A minibinder against a UspA family universal stress protein

A tryptophan on a helix, beside a beta strand rich in valine, was the most distinctive residue of this site. It belonged to the target, a nucleotide-binding universal stress protein of the UspA family from Actinomycetota.

Target sequence: MTTDDHVPGRIVVGLDGSPWSRQALQWAARQARLTGSELHVVTAWDLPKTYGGPPITGIDWEADARRSLEQELKEALEPAVAGQVRAQVIRGHPAGVLVDAAADADLLVVGSRGHGGFAGMLLGSVSQHAVAHARCPVVVVHDSEHDVPA

Starting design, a 69-residue minibinder: MPRRFIVYVYAYPDGWIEVIYEIDERDPRKAERFLRRYAREYGFVEDPDNVEVEESGPGRYRAKLRYRR

Every structure and outcome here came from computational prediction and assessment of the interface, and none was measured.

In the starting model, the binder's first strand paired with the target's strand from Val138 to His142. The target's tryptophan, Trp27, was met by binder residues Val9, Phe44 and Tyr67. Each trial made substitutions in the best binder so far, called the template, and was compared with it.

Trial 1. Arg3 to Glu, together with Ile17 to Leu, was predicted to diminish binding sharply. Arg3, in a loop, had only grazed the target's Pro137, and Ile17, on the second strand, had only grazed the target's Trp27. The variant could not be placed on the target with confidence. Such marginal contacts did not explain the loss, and the charge reversal could not be separated from the change in branching.

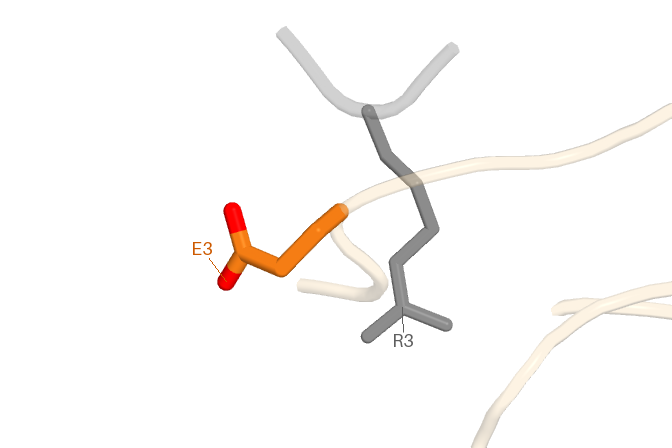
Arg3 to Glu, overlaid on the template's pose with no target residue near enough to draw; in the close-ups, old side chains are gray, new ones orange and target residues blue. In every panel, a dashed line is a polar contact in that particular model; the description keeps to bonds found in a majority of the models.

Trial 2. Glu41 to His scored far below the template. This helix residue had made only glancing contact with the target's Thr35, yet with histidine there the complex had no reliable model. The contacts offered little explanation, though the glutamate may have supported the helix that presented the binder's Tyr42 to the target.

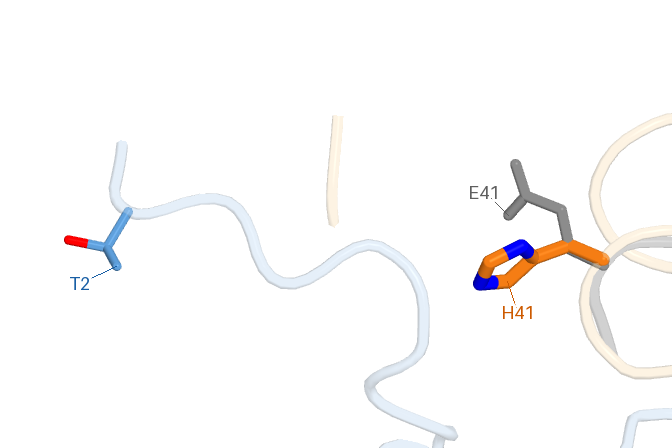
Glu41 to His, with the target's Thr2.

Trial 3. Ala11 to Val gave a better predicted binder, which became the template. Both residues, near the end of the first strand, made the same backbone hydrogen bonds to the target's His142 and Ser144. No new contact accounted for the gain, although a larger nonpolar side chain may have covered the nearby surface better.

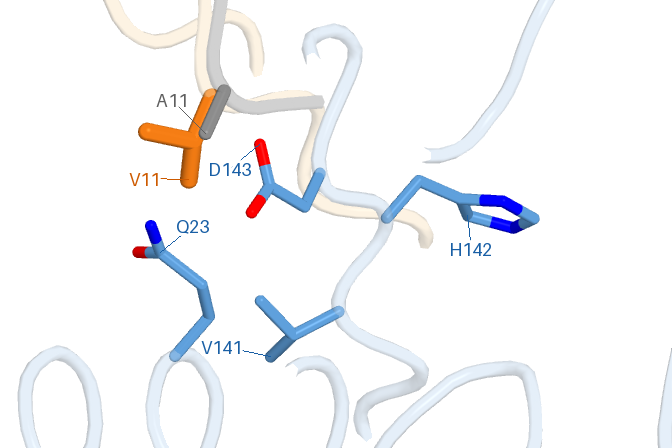
Ala11 to Val, with the target's Gln23, Val141, His142 and Asp143.

Trial 4. Ile6 to Val, combined with Val45 to Pro, underperformed badly in silico. Valine still rested against the target's Val131, as isoleucine had, and loop position 45 had no lasting contact in either form. Elsewhere, the binder's Phe44 gained contact with the target's Gln31, while its Tyr67 lost a hydrogen bond to the target's Trp27. Proline might have reshaped the loop, but this pair alone could not show which substitution was responsible.

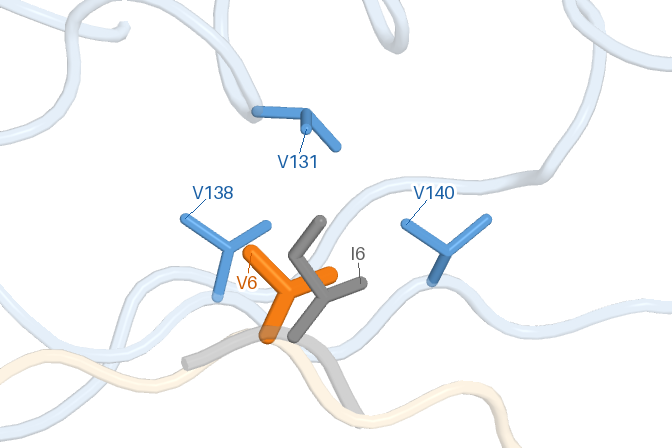
Ile6 to Val, with the target's Val131, Val138 and Val140.

Trial 5. Ile6 to Val, on its own, scored level with the template and was not adopted. The shorter side chain still reached the target's Val131. The binder's Arg4 lost its hydrogen bond to that residue's backbone, and its Tyr12 lost contact with the target's Ser144, at no evident net cost. This pointed to the proline, alone or in combination, as the source of the previous loss.

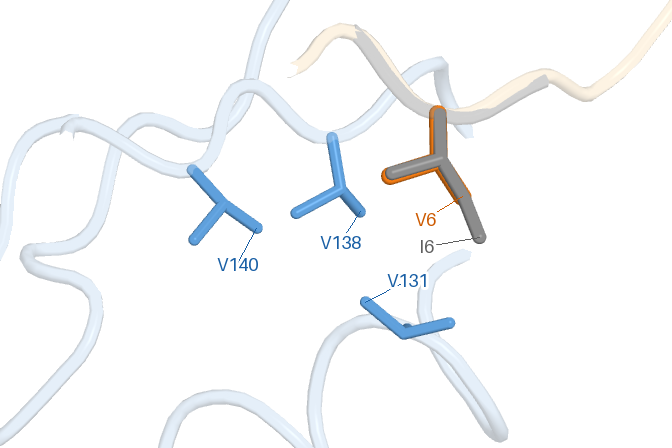
Ile6 to Val as a single substitution, with the target's Val131, Val138 and Val140.

Trial 6. Ile6 to Trp made a much poorer predicted binder. Where isoleucine had fitted against the target's Val131, tryptophan left no trustworthy arrangement of the complex. Since valine had also been tolerated, the likely reading was that this spot accepted a compact branched side chain but lacked room for a large double ring.

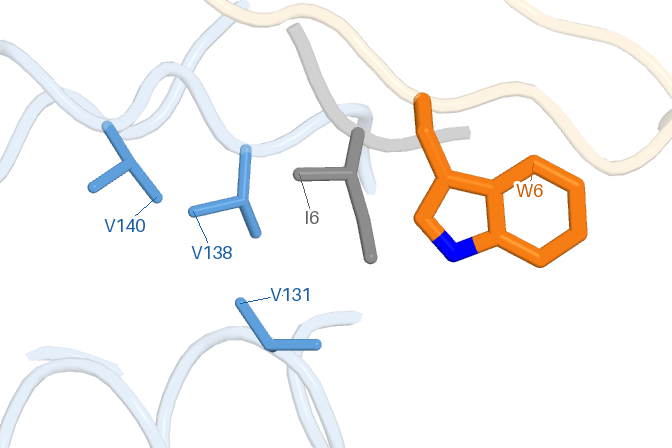
Ile6 to Trp, overlaid on the template's pose, with the target's Val131, Val138 and Val140.

Trial 7. Val45 to Pro, paired with Arg68 to Phe, scored far below the template. Neither the loop valine nor the arginine on the fourth strand had consistently touched the target, yet the variant could not be docked reliably. An indirect effect through the binder's own shape seemed plausible. The proline was again a suspect, but the phenylalanine could not be cleared.

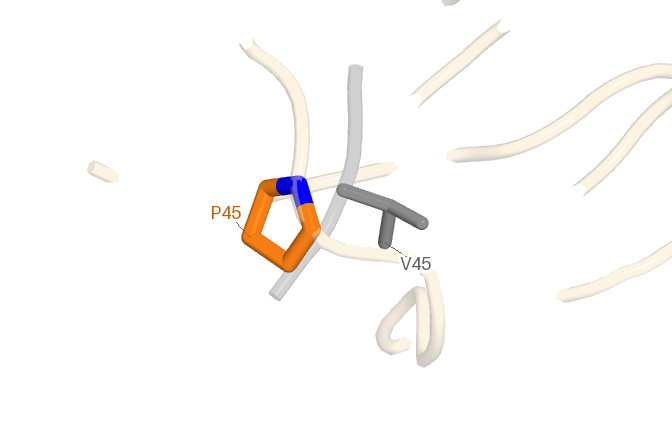
Val45 to Pro, overlaid on the template's pose, with no target residue near enough to draw.

Trial 8. Val7 to Phe, Val11 to Asn, Tyr12 to Leu and Phe44 to Ser were together predicted to diminish binding greatly. No dependable complex emerged. In the template, Val7 had paired with the backbone of the target's Val138 and Val140 while leaning on its Val139. Val11 had bonded to the target's His142 and Ser144, Tyr12 had touched that serine, and Phe44 had lain against the target's Trp27. Crowding at position 7 or the missing ring at 44 could have mattered, but no single cause was isolated.

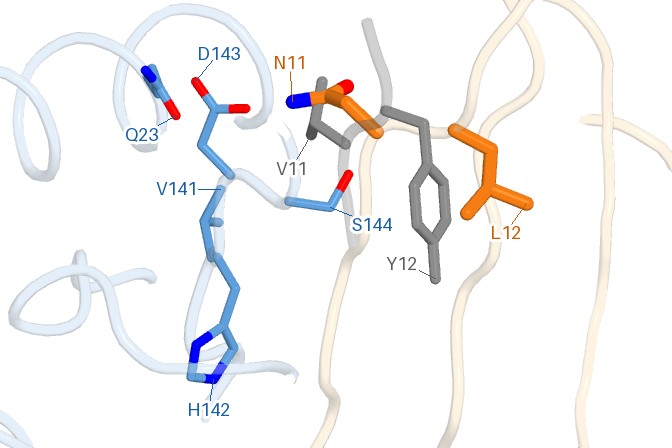
Val11 to Asn and Tyr12 to Leu, with the target's Gln23 and Val141 through Ser144.

Trial 9. Phe5 to Leu, Ile6 to Val, Tyr8 to His and Arg37 to Glu jointly outperformed the template in silico, and all four were carried forward. Leu5 preserved contact with the target's Pro137 and backbone pairing with its Val138. Val6 stayed against the target's Val131, and helix position 37 remained outside the interface. His8 kept the tyrosine's contact with the target's Val140, and also touched and hydrogen-bonded to the target's His142. A ring that could both cover a valine and bond to a polar neighbour was an appealing explanation, but His8 was never tested alone.

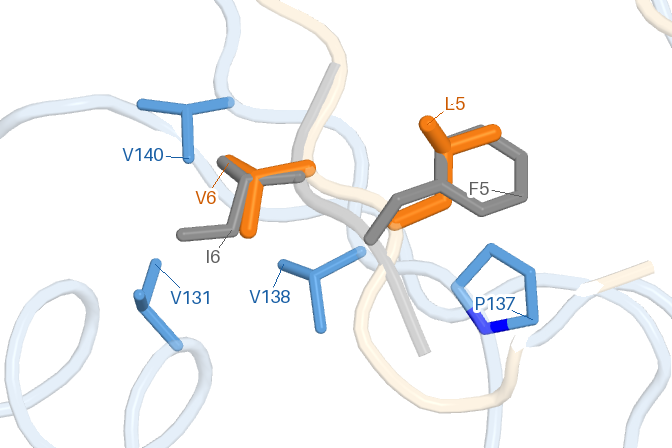
Phe5 to Leu and Ile6 to Val, with the target's Val131, Pro137, Val138 and Val140.

Trial 10. Val45 to Pro, by itself, yielded a poorer predicted binder. Position 45 still made no persistent contact. The binder's Arg4 picked up the target's Arg135, but its Tyr67 lost a hydrogen bond to the target's Arg30. Every variant with this proline had fared worse, and both that could be modelled had lost a Tyr67 hydrogen bond. Proline restricts the backbone and lacks an amide hydrogen, so it may have disturbed how the binder met the target's helix.

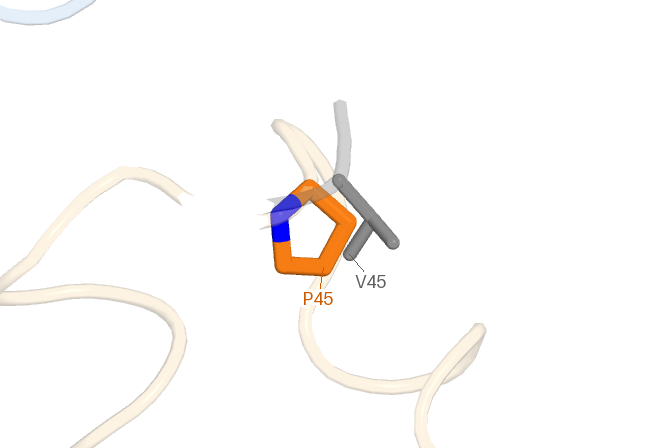
Val45 to Pro as a single substitution, with no target residue near enough to draw.

Trial 11. Tyr21 to Phe left predicted binding essentially unchanged, and the template stayed. Neither ring, on the second strand, engaged the target, so the hydroxyl appeared dispensable. The binder's Leu5 slipped away from the target's Pro137 without apparent penalty.

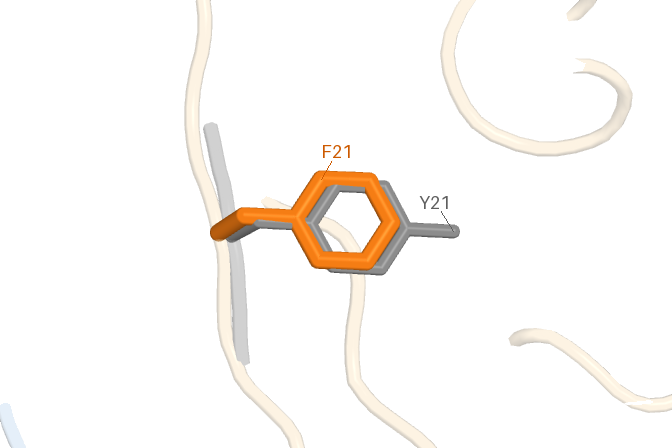
Tyr21 to Phe, with no target residue near enough to draw.

Trial 12. Val11 to Pro scored on a par with the template and was not kept. Proline gave up the backbone pairing with the target's His142, retained a backbone hydrogen bond to its Ser144, and settled against its Val141. The binder's Arg4 gained the target's Arg135, while Leu5 again left the target's Pro137. At this end of the strand, nonpolar contact apparently could make up for lost pairing.

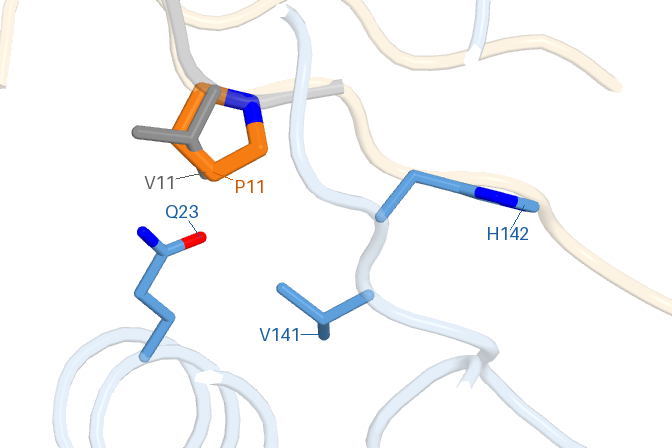
Val11 to Pro, with the target's Gln23, Val141 and His142.

Trial 13. Val7 to Asp, Val11 to Ile, Ile20 to Thr and Glu41 to Tyr, taken together, underperformed by a wide margin in silico. The variant had no credible placement. Ile20 and Glu41 had not regularly touched the target in the template, whereas Val7 and Val11 had both joined in the strand pairing. Aspartate favors strands poorly and would have put a charge beside the target's nonpolar Val139. It was a plausible culprit, though position 41 had also proved sensitive.

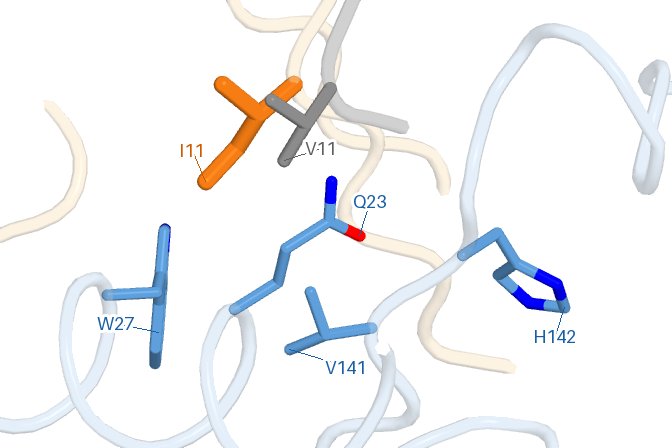
Val11 to Ile, overlaid on the template's pose, with the target's Gln23, Trp27, Val141 and His142.

Trial 14. Leu5 to Tyr, Val7 to Ile, Val9 to Leu and Tyr10 to Arg produced a far poorer predicted binder. The first strand kept its backbone pairing, Ile7 still met the target's Val139, and Leu9 still met its Trp27, Val139 and Val141. Tyr5, however, lacked the contact with the target's Pro137. Arg10 stayed against the target's His142 and formed a salt bridge with its Asp147, but lost the tyrosine's packing with Asp147 and Val148. The binder's Tyr67 also stopped resting on the target's Arg30. Larger side chains at 7 and 9 may have fitted less snugly; whatever the cause, a new salt bridge did not offset it.

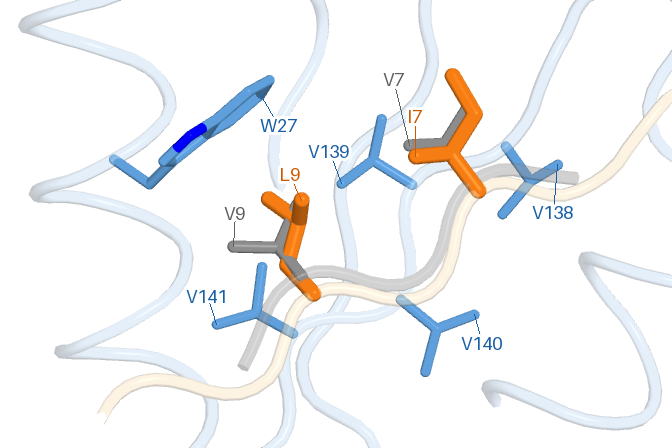
Val9 to Leu and Val7 to Ile, with the target's Trp27 and Val138 through Val141.

Trial 15. Tyr12 to Phe, Glu18 to Arg, Phe44 to Met and Tyr67 to Asn scored well below the template, a large loss. Phe12 still touched the target's Ser144, Met44 still touched its Trp27, and position 18 stayed out of contact. Asn67, on the fourth strand, lost the tyrosine's hydrogen bonds to the target's Trp27 and Arg30, along with its packing against that arginine. The binder's Tyr42 also parted from the target's Leu107. Asparagine was probably too short to reach the helix, though its share of the loss was not isolated.

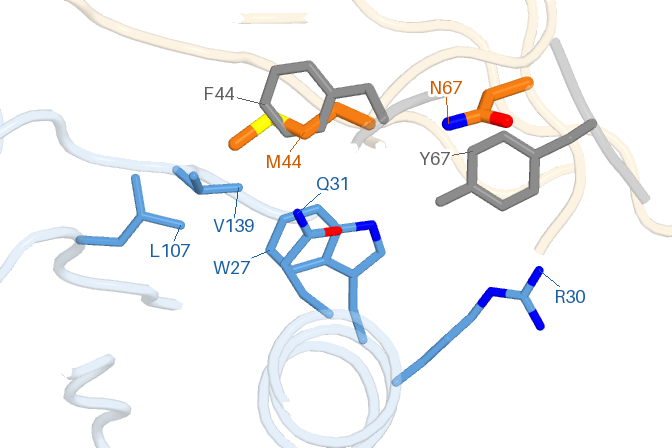
Phe44 to Met and Tyr67 to Asn, with the target's Trp27, Arg30, Gln31, Leu107 and Val139.

Trial 16. Met1 to Gln, with Val11 to Tyr, was predicted to boost binding, and both were kept. Gln1, at the chain's tip, merely brushed the target's Pro137. Tyr11 gave up the backbone bonds to the target's His142 and Ser144 and instead lay against its Gln23, Trp27 and Val141. The binder's Arg4 gained contact with the target's Arg135 and Cys136, while Leu5 left its Pro137. An aromatic ring spanning the target's helix and strand seemed the likelier source of the gain, although the two substitutions were not separated.

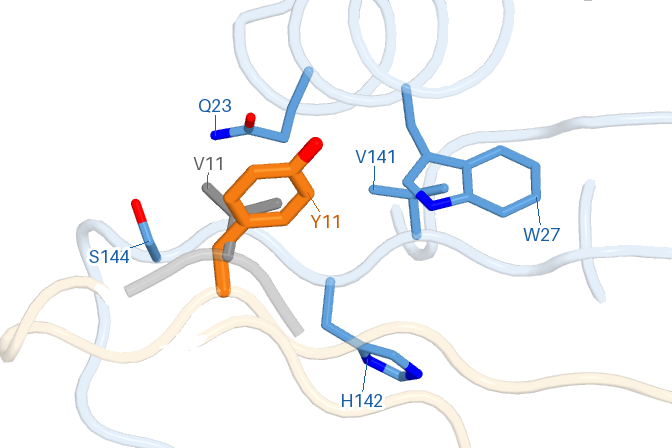
Val11 to Tyr, with the target's Gln23, Trp27, Val141, His142 and Ser144.

That last variant was the best overall. It carried Gln1, Leu5, Val6, His8, Tyr11 and Glu37, had a confidently modelled interface, and was a far better predicted binder than the starting design.

Final design: QPRRLVVHVYYYPDGWIEVIYEIDERDPRKAERFLREYAREYGFVEDPDNVEVEESGPGRYRAKLRYRR

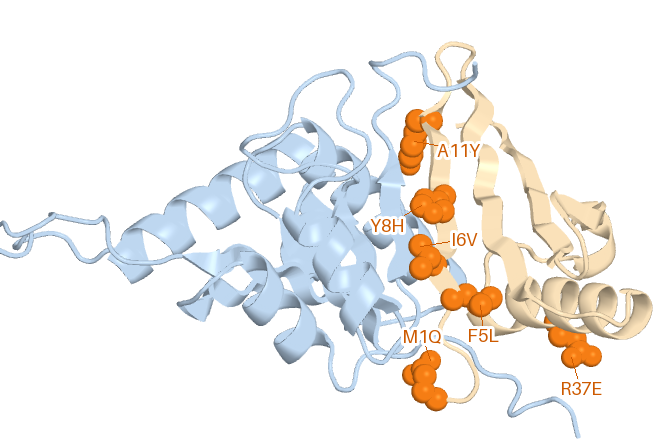
The final complex, with the target in pale blue, the binder in pale orange and side chains that differ from the start as orange spheres.

What the predictions favored for this target was a binder strand paired with the target's Val138, Val140 and His142 through the backbone of positions 5, 7 and 9. The best designs kept compact valines at 7 and 9, facing the target's Val139 and Val141, and a modest branched side chain at 6 against its Val131. Histidine at 8 and tyrosine at 10 met the target's His142, and Arg4 held the target's loop at Ala134.

Around the target's Trp27, the predictions favored aromatic side chains: Tyr11, Phe44 and Tyr67, the last also hydrogen-bonding to the target's Arg30. The backbone of the binder's Tyr42 and Gly43 bonded to the target's Gln31. The clearest things to avoid were tryptophan at 6, histidine at 41 and proline at 45. With less certainty, because they came in groups, the predictions also disfavored bulk or charge at 7 and a short side chain at 67.